The binder covered a largely helical patch on a DUF4327 domain-containing protein from Gloeothece, where leucines, a valine and a tryptophan lay beside a lysine and loops bearing aspartates.

Target sequence: MTNQVAHPMVKFQRKVTTLVESKVIKSSDSIWKLALLYGDEWSFWKKELLDFGFTMQDPVQEVLLVEAWDEE

Starting minibinder, 79 residues: SFLSLKEIKRRARIFRKEREEIYEEKKRKGASKEYLELAKKFMNLLDAAREAKSRDEAFKIFLEASDVFVKVQAAEAQQ

Predicted structure:
């Protein structure tokens, strides 16, 4: 029972998955393409992605491949 | 659809205002012609999305703007 609350990035990742599955974006698209689609929240998610080790030029697929956002 | 017409126009307005400030700062600092042209194209697409009469039209323009935004950021990274 280690996590009762999902890591915030799990919610973000789920939204990205939905965007790819609905063909709004492609998994090969740059992470930058998410900026307008996340709107006001983008500055927060951009920071979290950068802190995790992404660059914004990375393909969206790299976000989808993360299995665990917790680093313990 | 996951974005309403009202929400698309609200986001377009906010991004437009933010990017105009950045555009003027980059222009003052001697940003490349390529960057300035892409940034202006991006802002023009946001203006067009705000003028759209239907949600589907606005969303199509908004997605085109997202594609241009990727190019704006790529051009900025080359500075």

All structures and outcomes described here were computed, and none was tested by experiment. Each variant was compared with the parent sequence, meaning the best design at that point.

L46V shortened Leu46 in binder helix 2, which only grazed target Leu36. With this change on the binder, predicted binding went down. The variant could not be placed reliably on the target. Since the original contact was marginal, the leucine may have mattered more for the binder's own packing.

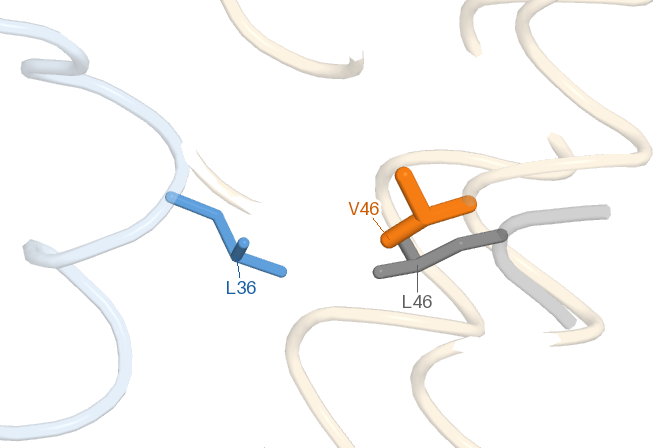
L46V near target Leu36, with the old side chain gray, the new one orange and target residues blue. In every panel, a dashed line is a polar contact in that particular model; the description keeps to bonds found in a majority of the models.

F69V replaced Phe69 in binder helix 3, which rested against target Trp32, Ala35 and Leu36. Introduced into the parent sequence, it produced a loss in predicted binding. No dependable complex emerged, and valine was probably too short to span those three residues.

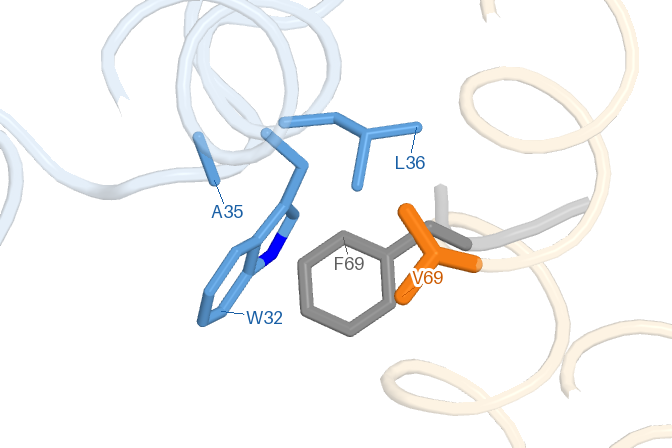
F69V beside target Trp32, Ala35 and Leu36.

L63V altered Leu63 in binder helix 3, which contacted target Val24. Judged against the parent sequence, it conferred essentially no change in predicted binding and was not kept. Val63 only brushed target Leu37, and binder Phe15 lost contact with target Gly39, suggesting some tolerance in these contacts.

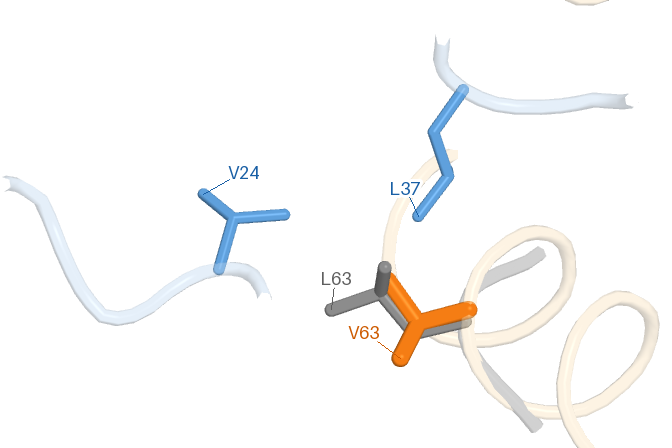
L63V with target Val24 and Leu37.

R11W replaced Arg11 in binder helix 1, which hydrogen-bonded to the backbone of target Leu36 and Leu37 and lay against Gly39. Modelled binding fell relative to the parent sequence. The binding mode became uncertain, plausibly because a rigid indole could not reproduce arginine's hydrogen bonds.

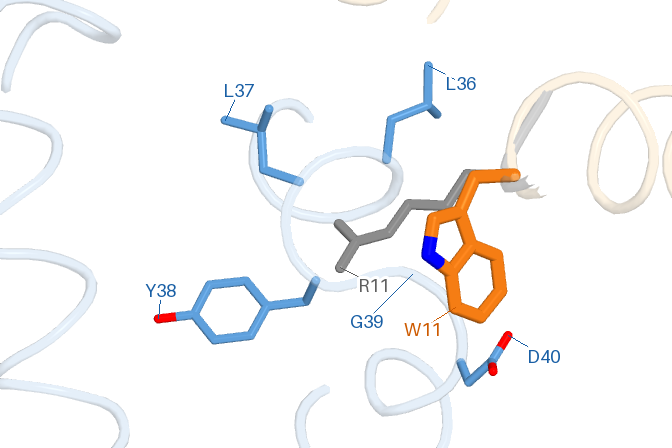
R11W overlaid on the parent pose, with target Leu36 through Asp40.

R11L put an aliphatic side chain in place of the same backbone-bonding arginine. It produced a loss in expected binding. The new contacts were unresolved, but leucine's side chain cannot donate hydrogen bonds, which likely contributed.

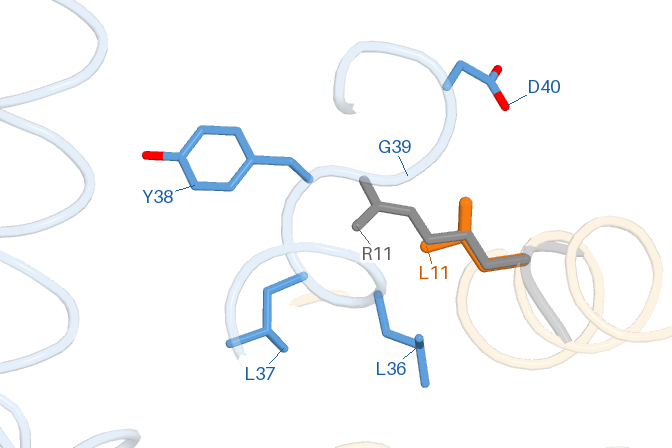
R11L overlaid on the parent pose, with target Leu36 through Asp40.

R11H exchanged that arginine for a polar ring. Against the parent sequence, it conferred diminished predicted binding, and no clear pose was found. Histidine can donate a hydrogen bond, so the three substitutions together suggested a need for arginine's reach, charge or multiple donors.

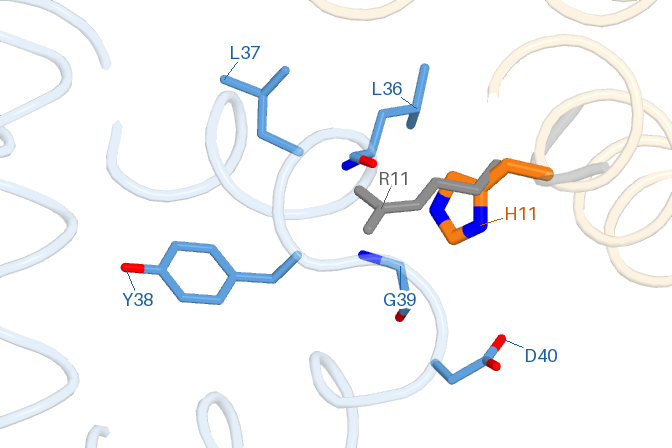
R11H overlaid on the parent pose, with target Leu36 through Asp40.

F69K placed lysine where binder Phe69 met target Trp32, Ala35 and Leu36. Predicted binding dropped sharply, and the complex was poorly defined. Like valine, lysine lacked the broad aromatic face, and burying its charge probably added a further cost.

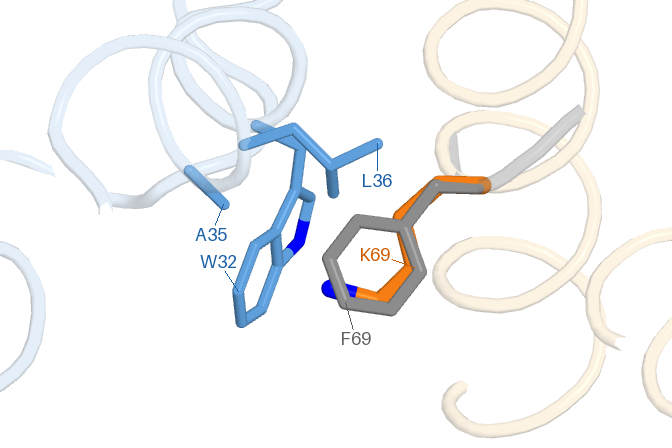
F69K overlaid on the parent pose, with target Trp32, Ala35 and Leu36.

I14M changed Ile14 in binder helix 1, which lightly touched target Asp40. Introduced into the parent sequence, it produced a gain in predicted binding and was carried forward. Met14 lay against target Gly39 and Asp40, its longer, flexible chain apparently reaching a loop that branched isoleucine had only skimmed.

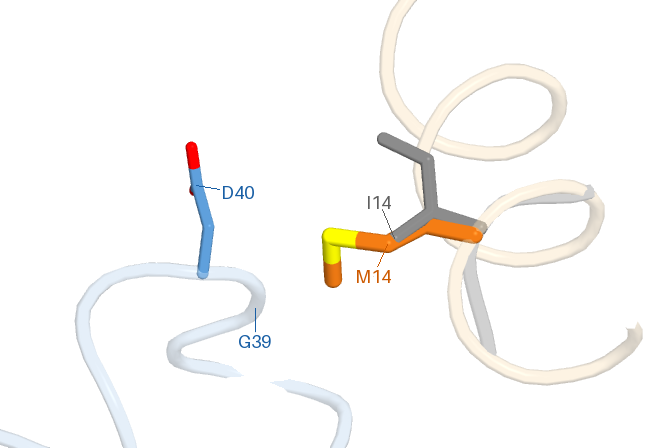
I14M beside target Gly39 and Asp40.

F59V replaced Phe59 in binder helix 3, which leaned on target Val24. Judged against the parent sequence, now carrying I14M, it conferred greatly diminished predicted binding. No trustworthy pose remained, and the smaller side chain may have left a gap in the hydrophobic packing.

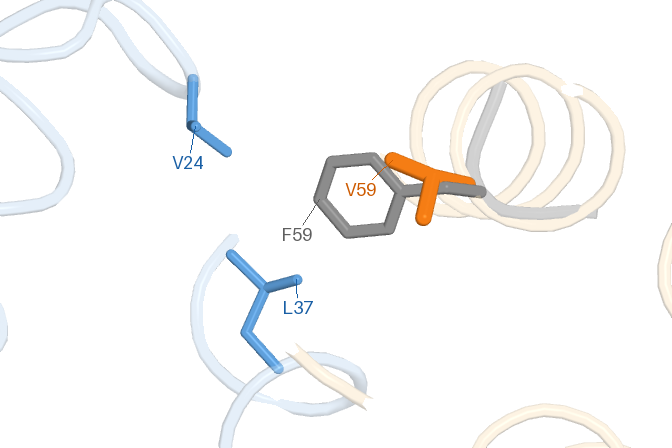
F59V overlaid on the parent pose, with target Val24 and Leu37.

S66E introduced an acid at Ser66 in binder helix 3, which sat against target Lys33. Computed binding fell steeply. The geometry was too uncertain to show any salt bridge with the lysine, and glutamate was probably too large or too polar for this site.

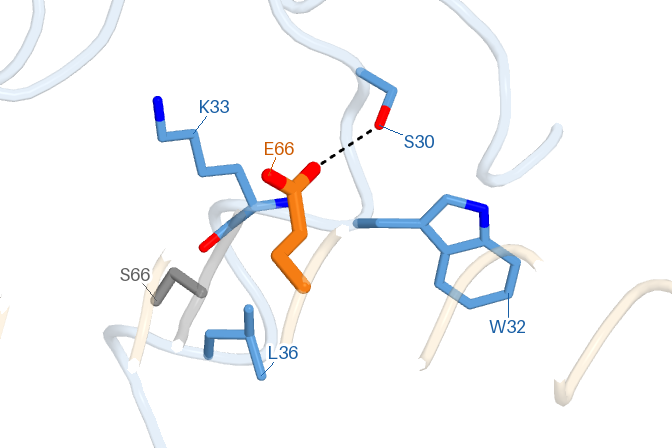
S66E among target Ser30, Trp32, Lys33 and Leu36.

R10W replaced Arg10 in binder helix 1, the salt-bridge partner of target Asp40. It produced a large loss in predicted binding. The binder had no well-defined placement, consistent with neutral tryptophan being unable to replace the charge pair.

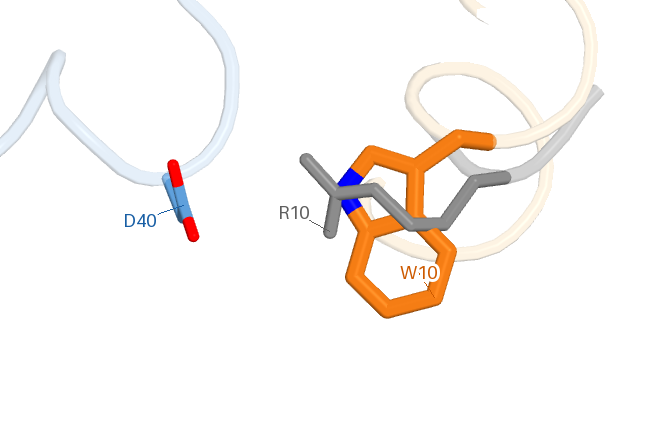
R10W near target Asp40.

D67E added one methylene to Asp67 in binder helix 3, which formed a salt bridge with target Lys33. Compared with the parent sequence, it conferred much weaker modelled binding. The new contacts could not be assigned. Because the charge was preserved, side-chain length seemed the likely cause.

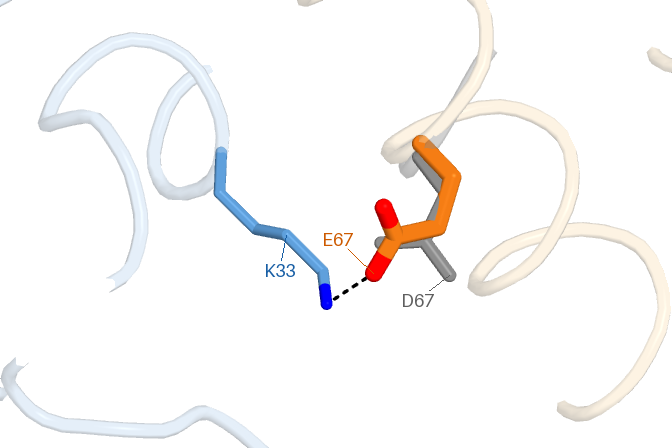
D67E near target Lys33.

S66A removed the hydroxyl from binder Ser66, next to target Lys33. Predicted binding went up, and the change joined I14M in the parent sequence. Ala66 contacted both Lys33 and Leu36 of the target. Together with the glutamate result, this suggested a snug site suited to a small nonpolar group, although alanine's preference for helices may also have helped.

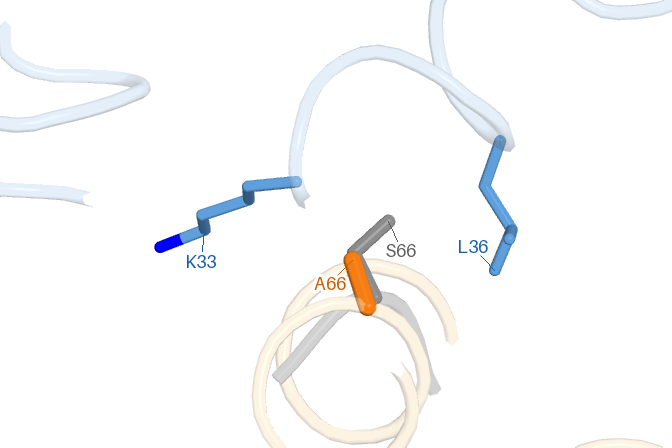
S66A beside target Lys33 and Leu36.

F62L replaced Phe62 in binder helix 3, whose ring met target Leu36. Introduced into the parent sequence, it produced a large loss in computed binding. The complex could not be modelled with confidence. Hydrophobicity alone appeared insufficient without the ring's size and shape.

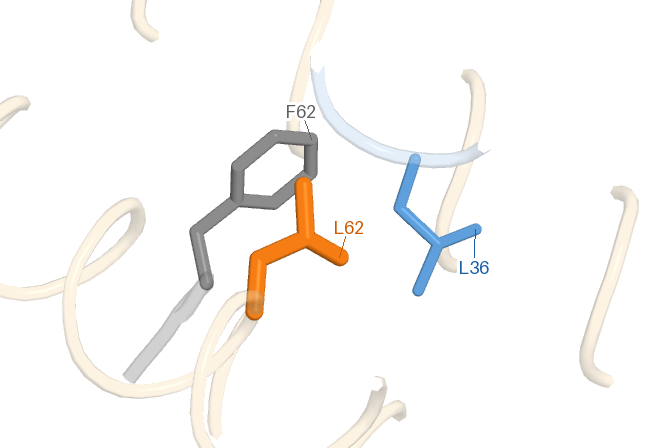
F62L near target Leu36.

V70Y enlarged Val70 in binder helix 3, which nestled among target Ser30, Trp32 and Lys33. Judged against the parent sequence, it conferred far poorer predicted binding. No reliable arrangement was found, perhaps because tyrosine overfilled the space that valine had occupied.

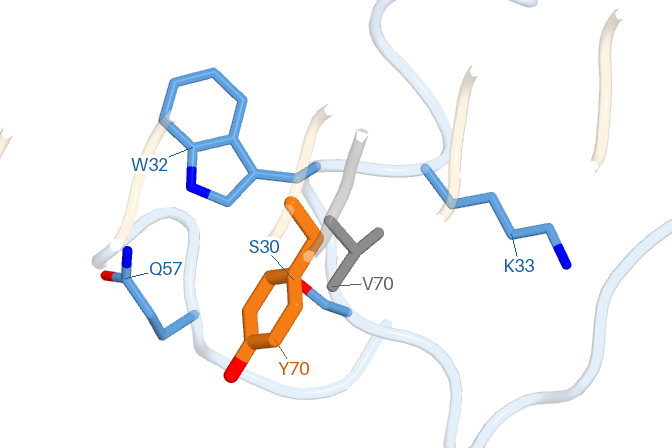
V70Y among target Ser30, Trp32, Lys33 and Gln57.

R55E reversed the charge of Arg55 in binder helix 3, which had no persistent contact with the target. Predicted binding rose, and the change was retained. Glu55 made no lasting contact either, so the interface did not explain the gain. An effect on the binder's helix stability or overall charge was possible.

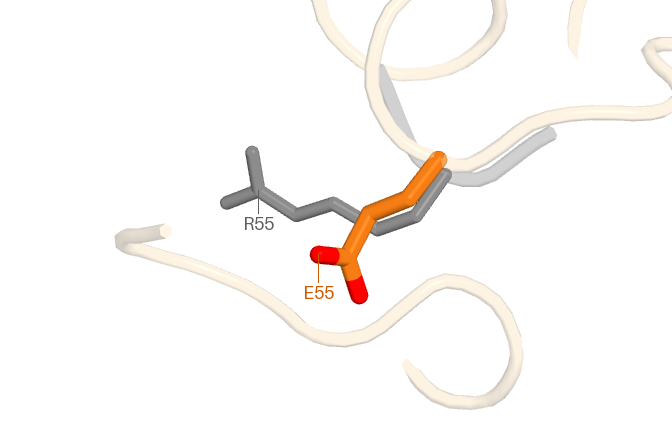
R55E, with no target residue close enough to be drawn.

F62L was then made in the parent sequence carrying I14M/S66A/R55E, where binder Phe62 still met target Leu36. It produced a large loss in predicted binding. This time a pose was obtained, in which Leu62 kept the contact with target Leu36, binder Arg11 gained one with target Tyr38, and binder Asp67 no longer lay close to the like-charged target Asp29. These shifts did not account for the loss, but both F62L results suggested that leucine filled the site less well than phenylalanine.

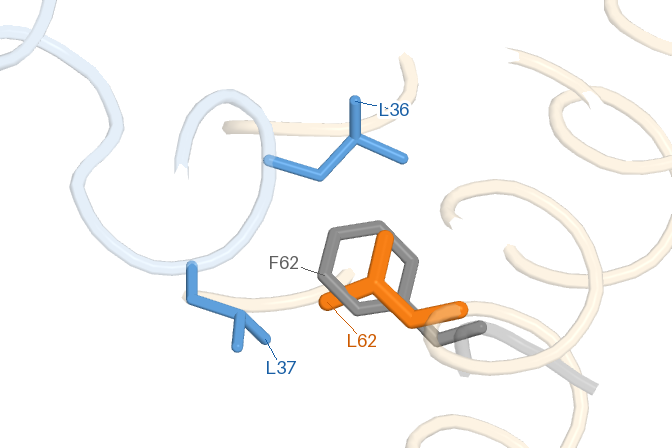
F62L with target Leu36 and Leu37.

The best design overall was I14M/S66A/R55E. Its predicted binding was far better than that of the starting design, and its interface was modelled with confidence.

Final sequence: SFLSLKEIKRRARMFRKEREEIYEEKKRKGASKEYLELAKKFMNLLDAAREAKSEDEAFKIFLEAADVFVKVQAAEAQQ

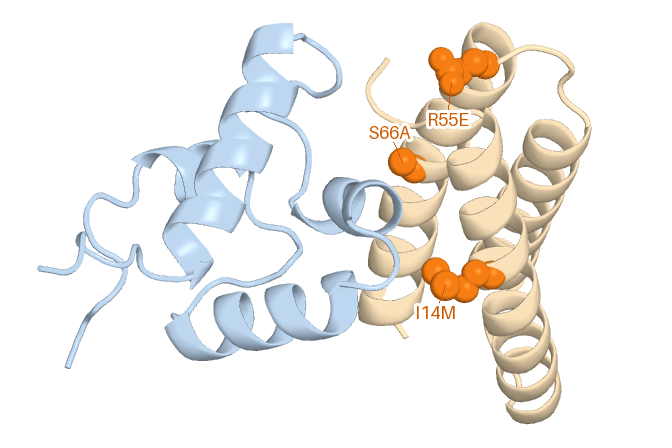
The final complex, with the target pale blue, the binder pale orange and the side chains changed by I14M/S66A/R55E as orange spheres.

The predictions favored a binder that surrounded target Leu36 with nonpolar side chains, here Phe15, Phe42, Phe62, Ala66 and Phe69, although the first two were never varied. Phenylalanine was preferred at binder positions 62 and 69, and at 59 opposite target Val24. Compact residues suited the surface around target Lys33, with alanine at binder position 66 and valine at 70. Around this core, the models favored binder Arg11 for hydrogen bonds to the target backbone, Arg10 and Asp67 for salt bridges to target Asp40 and Lys33 respectively, and methionine at 14 to reach target Gly39 and Asp40. Binder Leu46 and Glu55 were preferred despite little or no target contact, while position 63 accepted leucine or valine.

The changes predicted to be worth avoiding were shrinking the tested aromatic residues, putting charge at binder positions 66 or 69, adding bulk at 70, and replacing either interface arginine. Even conservative exchanges such as D67E and F62L carried large predicted costs, suggesting that this surface selected for side-chain length and shape as well as chemical class.